Scientist: The target is an auxin-binding protein from Pseudomonadota, possibly a single domain of it. What is the site like?

Colleague: It spans several strands and neighboring loops, mixing hydrophobic, polar and charged side chains. All structures and binding effects here are computed, not measured in a laboratory.

Scientist: The target sequence is MNSENMTVDVSPEQKSTWGNFVVRLDHGTDTLPLNKMHKCTIEIVDKEGNPVDGAMIMVDGGMPAHGHGLPTVPKVTKNLGSGKYLVEGIKFSMPGMWQLTFHIHVNDEKDVVIFNFKV

The starting binder, a nanobody, is QVQLVESGGGLVQAGGTLKLSCAASGSIEGIYEMAWYRQAPGKQRELVASILRYGSTFYADSVKGRFTISKDNAENTLYLRMNSLKPEDTAVYYCKAERLDRRLVYAYWGQGTQVTVSS

In silico complex, binder last:
Amino acid sequence: MNSENMTVDVSPEQKSTWGNFVVRLDHGTDTLPLNKMHKCTIEIVDKEGNPVDGAMIMVDGGMPAHGHGLPTVPKVTKNLGSGKYLVEGIKFSMPGMWQLTFHIHVNDEKDVVIFNFKV
Amino acid sequence: QVQLVESGGGLVQAGGTLKLSCAASGSIEGIYEMAWYRQAPGKQRELVASILRYGSTFYADSVKGRFTISKDNAENTLYLRMNSLKPEDTAVYYCKAERLDRRLVYAYWGQGTQVTVSS
């Protein structure tokens, strides 16, 4: 995992690792704040392109190269409907490459999606 | 290849405590999630608790406040401390690890350890 950061995909749209979902992440701004609390929206659709409502979503994140986590505890705070979820409590405390991972549970389906950020 | 070996199961009276351990060995780089699942006879295997690469933890509603998941990165060992055990917690408990290797995802399961809670 850490050995792959040389050619890092920073796309705001990612397919989940088991292939069950496509997730789009939107910060609402063009620039990511350094060492400042912020939030984002994620949109989850399934293989057929339908919005995924009712997901339980767990958030994790850190710096792969340094092996440490976020200084905060980000989480989903609102279900916005139509497969969209508000994520609050994000803070990239230093410059470099960060990851956010979203662990998605829907009924019997479990999957994970990984987003990379250059801050 | 990851190997997972569970221990710590047994027979305990309702209200009692058990601590499960899961030792991980092999190609453990790239593990992004470790979890405890359980399966009662005739039931589907269900998630109990998980711990993510950067330390975030999550619990099923049925065990929240009673169970604590943790890991020791130096010993590569996952733990589940189970307090206030109920007969409904009776199940085989399985350790699971998920690993990402560049373009492939892998899931590994332990053999399971029986937990029996008598009334």

Numbering runs sequentially along each chain. Edits are always to the binder, and each design is compared with the incumbent, the best so far. What does Leu52Ile + Tyr54Lys do in CDR2?

Colleague: Leu52 rests on the target's Asp60 and His103. Tyr54 lies along target residues Asp60 to Met63 and Gly69, hydrogen-bonding to Gln99 and, through its backbone, to Asp60. The design comes out behind in the prediction, with no reliable pose. Lysine probably covers that glycine-rich surface poorly, though either edit could be responsible.

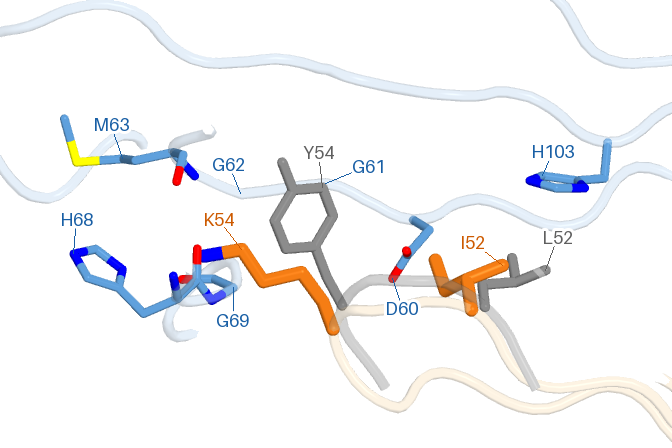
Leu52Ile + Tyr54Lys overlaid on the earlier pose, with old side chains gray, new ones orange, and target residues including Asp60 and His103 blue. Here and below, any dashes link polar atoms that lie close in one sampled model; a bond that most other predictions lack is treated as absent in the text.

Scientist: And Tyr54Thr alone?

Colleague: Removing that ring from the target's Gly61 and Gly62 is computed to be highly unfavorable, and placement becomes uncertain. Glycines leave backbone exposed for a flat ring to lie on, and threonine is probably too short to substitute.

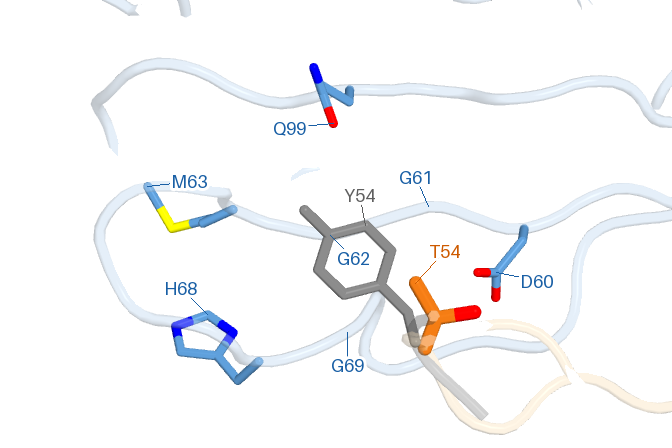
Tyr54Thr overlaid on the earlier pose, beside target Gly61, Gly62 and Gln99.

Scientist: What about Glu33Leu + Phe58Met?

Colleague: Glu33, in CDR1, touches the target's His103 and forms a salt bridge with its Lys110. Phe58, in CDR2, meets the target's Met58. The pair is far inferior by the score and yields no trustworthy pose. Losing the charge, the ring or both could explain it.

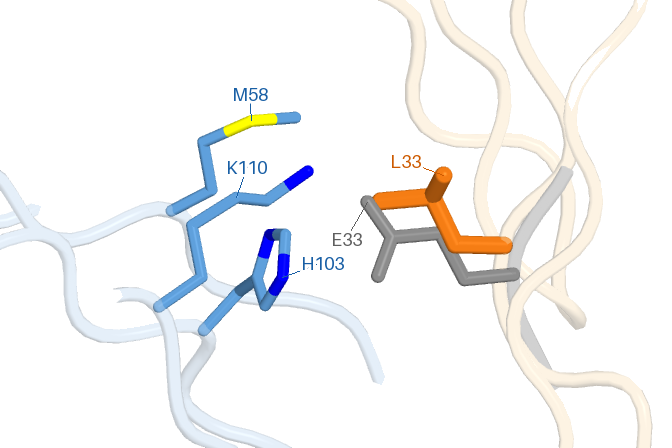
Glu33Leu with target Met58, His103 and Lys110.

Scientist: Does Arg53Ser matter?

Colleague: Arg53, in CDR2, makes a backbone hydrogen bond to the target's Asp60. The edit is predicted to weaken binding greatly, leaving the pose unresolved. Serine could make the same bond, so the contacts don't explain this.

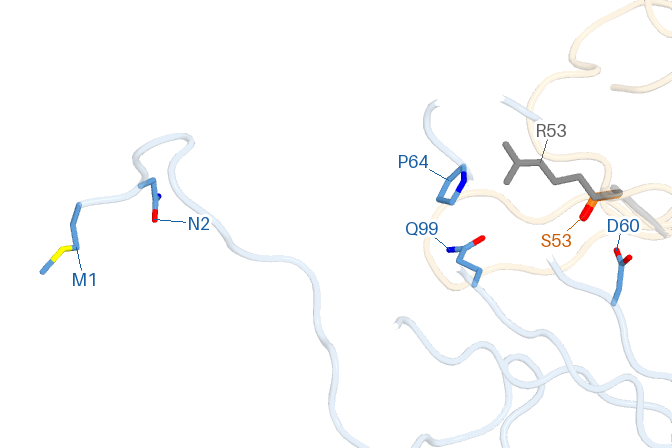
Arg53Ser with target Asp60, Pro64 and Gln99.

Scientist: How does Tyr54Phe + Ser56Lys fare?

Colleague: Tyr54's hydroxyl can bond to the target's Gln99, while Ser56, also in CDR2, hydrogen-bonds to the target's Asp60 and Val59 backbone. The design comes out far behind in the prediction, without a dependable pose. Lysine may not fit serine's tight bonding geometry, even beside an acid, but the edits aren't separated here.

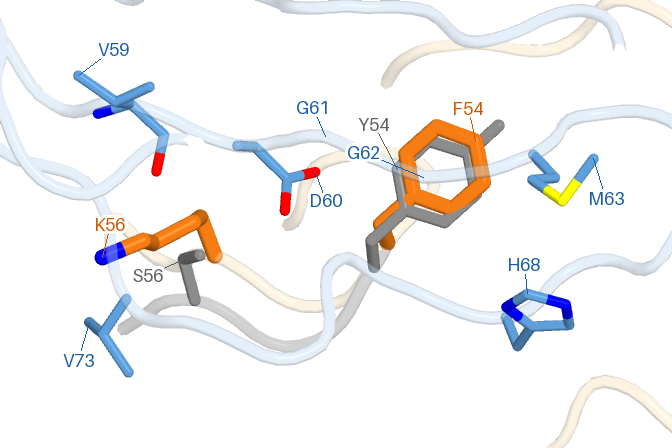
Tyr54Phe + Ser56Lys along target Val59 to Met63.

Scientist: And Tyr32Gln + Leu52Phe?

Colleague: Tyr32, in CDR1, sits against the target's His103 and Val112, and Leu52 against its Asp60 and His103. This is predicted to strengthen binding and becomes the incumbent. Phe52 keeps both partners and adds the target's Met58, while Gln32 only grazes Thr101, His103 and Ile114. The binder's Phe58 gains the target's Met56, and Glu33 leaves His103. The larger ring plausibly fills the strand surface better, though neither edit can take sole credit.

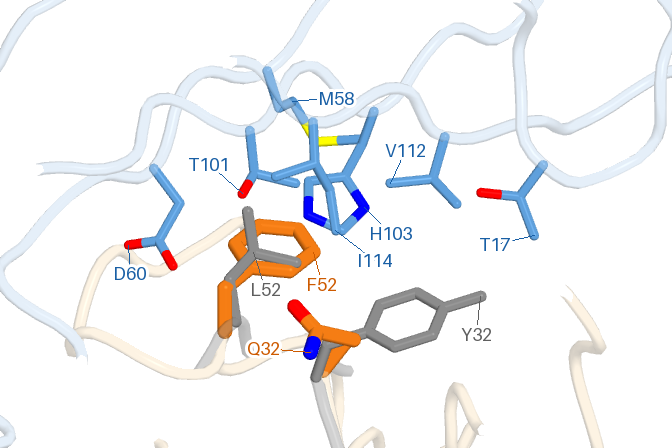
Tyr32Gln + Leu52Phe with target Met58, Asp60, His103 and Ile114.

Scientist: What happens with Phe52Leu + Phe58Leu?

Colleague: Between them, those rings cover the target's Met56, Met58, Asp60 and His103. The design is much inferior by the score. The leucines reach the same partners, while Tyr54 trades the target's Pro64 for His68. Aromatic faces may suit methionine and histidine better, but contact partners alone don't explain the drop.

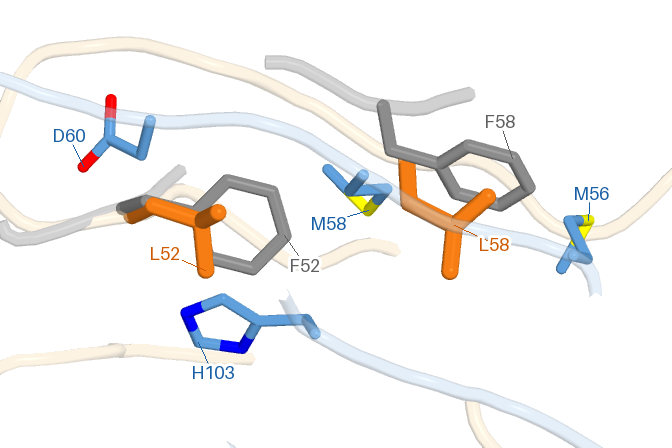
Phe52Leu + Phe58Leu with target Met56, Met58, Asp60 and His103.

Scientist: What about Ser56Leu?

Colleague: Ser56 bonds to the target's Val59 and Asp60. Replacing it is computed to be unfavorable. Leucine touches the target's Met58 and Asp60 and keeps the backbone bond, but the side-chain bonds vanish. Arg53 also loses its bond to Asp60, and Phe58 its contact with Met56. A small hydroxyl seems more useful here than hydrophobic bulk.

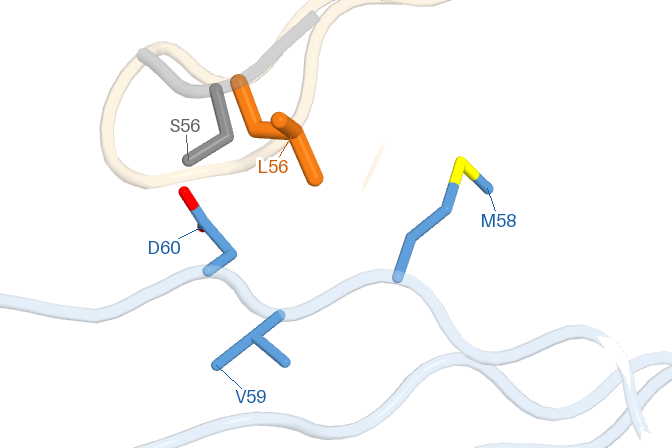
Ser56Leu with target Met58, Val59 and Asp60.

Scientist: And Tyr54Phe by itself?

Colleague: Tyr54 now covers target residues Asp60 to Pro64 and Gly69, and bonds to Gln99. The prediction is about level, so the incumbent stays. Phenylalanine loses only the Gln99 bond, suggesting that the ring matters more than its hydroxyl. It also casts suspicion on Ser56Lys in the earlier pair.

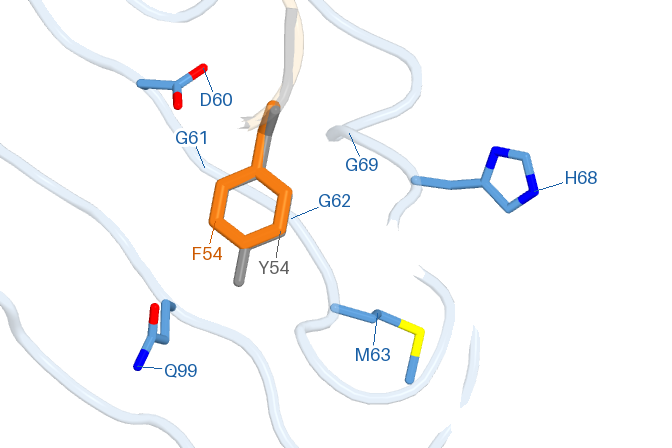
Tyr54Phe with target Asp60 to Met63 and Gln99.

Scientist: What does Tyr54Gly do?

Colleague: It removes the entire side chain from that same stretch. Binding is predicted to weaken sharply, and no convincing pose emerges. The glycine-rich surface is presumably left uncovered, and CDR2 may become floppier.

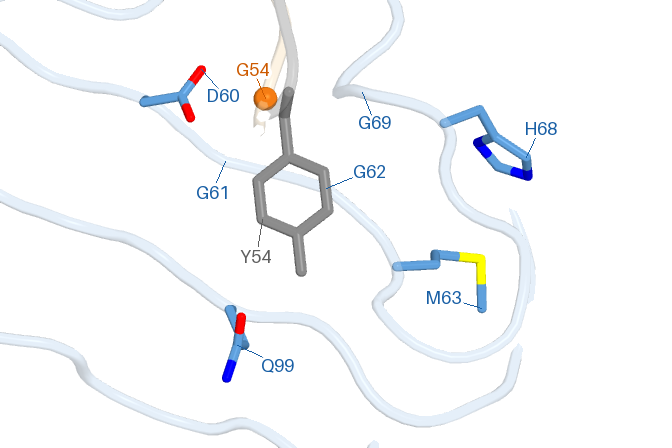
Tyr54Gly overlaid on the earlier pose, beside target Asp60 to Met63.

Scientist: How about Tyr54Phe + Glu98Val?

Colleague: Tyr54 bonds to the target's Gln99, and Glu98, in CDR3, forms a salt bridge with its Lys110. The design comes out behind in the prediction. Val98 finds no lasting partner, and Phe54 loses the target's Gln99, Met63 and Gly69. Since Tyr54Phe alone is neutral, removing the acid is the likelier cause.

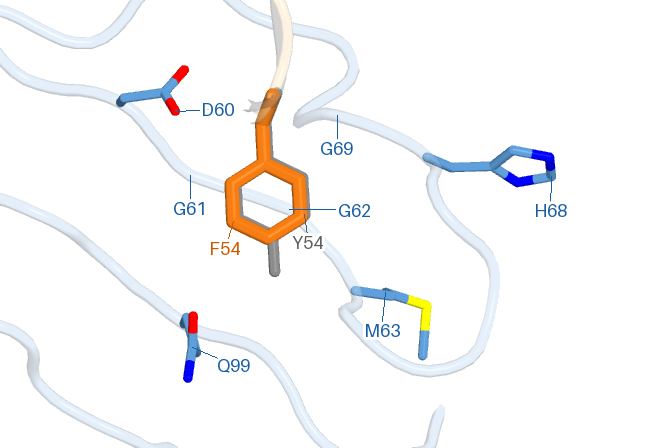
Tyr54Phe with target Asp60 to Met63 and Gly69.

Scientist: And Glu33Leu + Glu98Asp?

Colleague: Both glutamates pair with the target's Lys110. The combination is computed to be strongly unfavorable, with no settled pose. One acid disappears and the other shortens, which may leave that lysine poorly compensated, especially with the binder's Lys96 nearby.

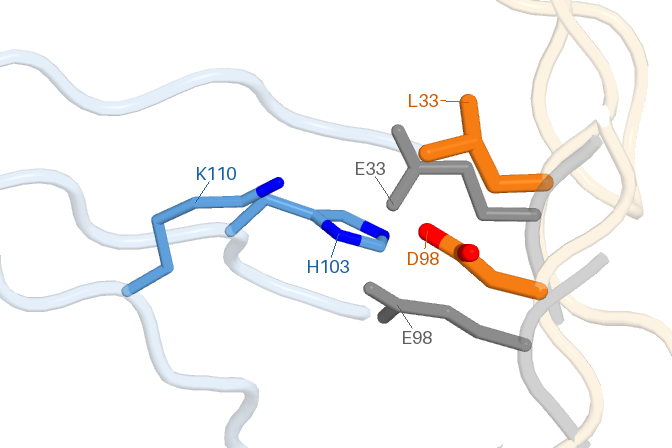
Glu33Leu + Glu98Asp with target His103 and Lys110.

Scientist: What about Glu33Asp?

Colleague: Glu33 bridges to the target's Lys110. Shortening it leaves the score essentially unchanged, and the incumbent stands. Asp33 loses the bridge and just brushes the target's His103. Perhaps nearby negative charge is enough, which would fit both designs containing Leu33.

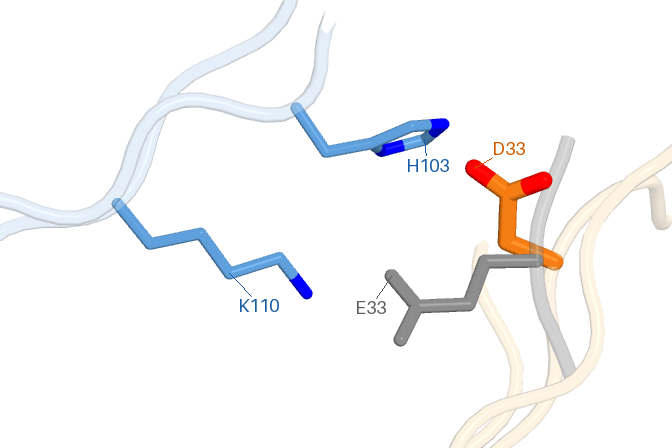
Glu33Asp with target His103 and Lys110.

Scientist: How does Arg53Leu + Tyr54Phe compare?

Colleague: Both old residues bond to the target's Asp60 through their backbones, and Tyr54 also bonds to Gln99. The design is inferior by the score. The backbone bonds survive, but Phe54 loses the target's Gln99, Met63 and Gly69. As Tyr54Phe alone changes little, arginine may help position the loop.

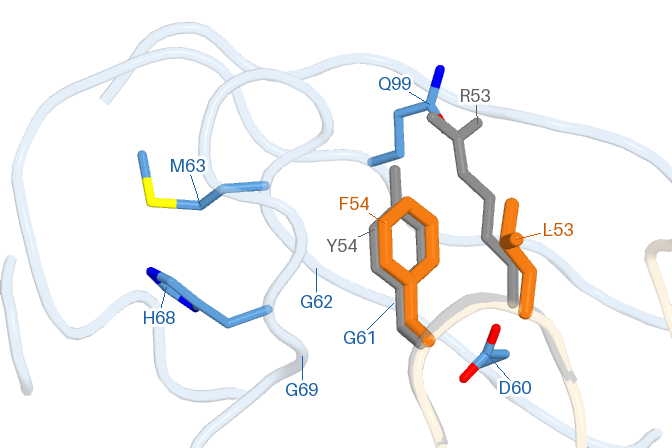
Arg53Leu + Tyr54Phe with target Asp60 to Met63 and Gln99.

Scientist: And Ser56Thr + Glu98Arg?

Colleague: Ser56 bonds to the target's Val59 and Asp60, and Glu98 pairs with its Lys110. The design comes out well behind in the prediction and cannot be placed reliably. Arginine probably repels the lysine, and threonine's extra methyl may crowd the serine's spot, but their shares are unknown.

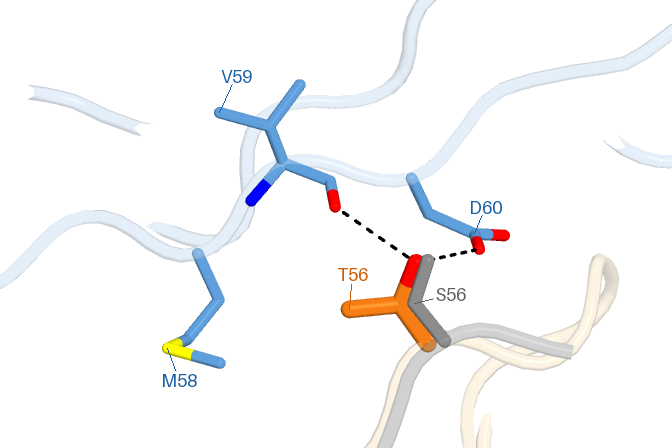
Ser56Thr with target Met58, Val59 and Asp60.

Scientist: What does Val105Gln do?

Colleague: Val105, in CDR3, leans on the target's loop residues Thr17 and Trp18. The edit is superior by the score and joins the incumbent. Glutamine keeps both contacts and adds a hydrogen bond to Thr17. That likely explains the gain, since its chain can still pack while its amide supplies a polar partner.

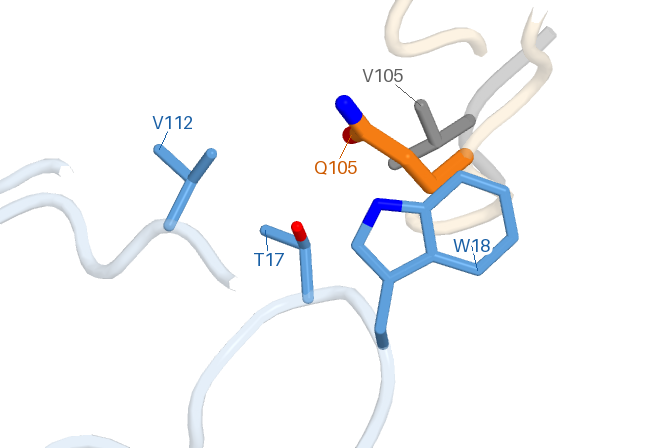
Val105Gln with target Thr17, Trp18 and Val112.

Scientist: What about Glu98Asp + Tyr106Phe?

Colleague: Glu98 bridges to the target's Lys110, and Tyr106, also in CDR3, skims its Trp18. The pair is computed to be favorable and is carried into the incumbent. Asp98 only lightly touches Trp18 and Lys110, Phe106 still skims Trp18, and the binder's Gln32 settles onto the target's Ile114. These contacts don't clearly explain the gain or assign it to either edit. Position 98 apparently can do without a close salt bridge while it stays acidic.

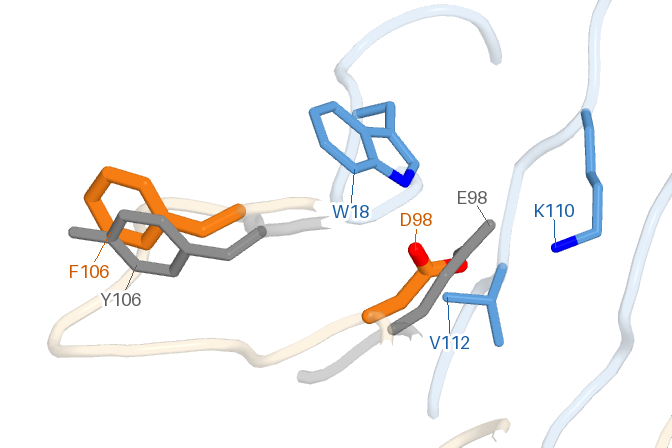
Glu98Asp + Tyr106Phe with target Trp18, Lys110 and Val112.

Scientist: And Arg53Asn + Tyr54Leu?

Colleague: In this incumbent, both residues bond to the target's Asp60 and Gln99, and Tyr54 covers Asp60 to Pro64. The edits are predicted to weaken binding severely, and the pose is uncertain. Asparagine lacks arginine's reach and leucine lacks a flat face, so both may contribute.

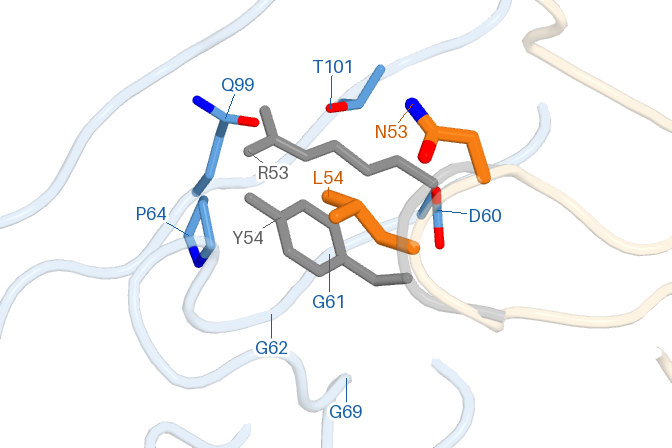
Arg53Asn + Tyr54Leu with target Asp60, Gly61, Gly62 and Gln99.

Scientist: Which design is best overall?

Colleague: The one carrying Tyr32Gln + Leu52Phe + Glu98Asp + Val105Gln + Tyr106Phe. It comes out far ahead of the start in the prediction, with a confidently modelled interface. Its sequence is QVQLVESGGGLVQAGGTLKLSCAASGSIEGIQEMAWYRQAPGKQRELVASIFRYGSTFYADSVKGRFTISKDNAENTLYLRMNSLKPEDTAVYYCKADRLDRRLQFAYWGQGTQVTVSS

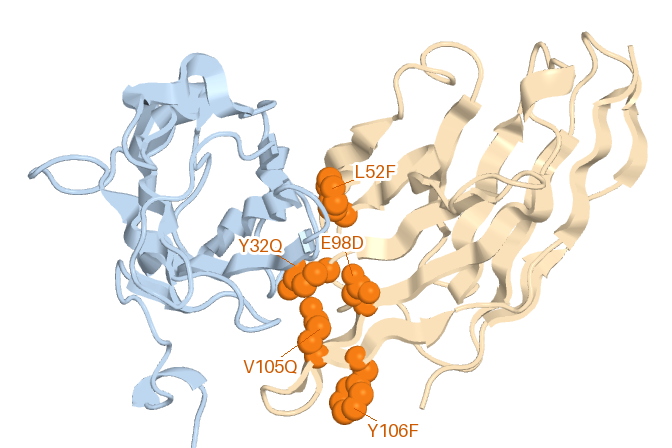
The whole final complex, with the target pale blue, the binder pale orange and side chains that differ from the start as orange spheres.

Scientist: So what does this target want from a binder?

Colleague: The predictions favor a CDR2 anchored around the target's Asp60. That means tyrosine or phenylalanine at binder position 54 over Gly61 and Gly62, serine at 56 bonding to Val59 and Asp60, and arginine at 53. They also favor phenylalanines at 52 and 58 against the target's methionines and His103, and acids at 33 and 98 near its Lys110, though no single salt bridge appears essential. Glutamine at 105 suits the target's Thr17 and Trp18, while Gln32 and Phe106 are supported only alongside other edits.

They argue against nonaromatic residues at 54, bulk at 56, replacing Arg53, or swapping both phenylalanines at 52 and 58 for leucine. Removing or reversing the negative charge near the target's Lys110 also looks costly, although that evidence comes only from paired edits.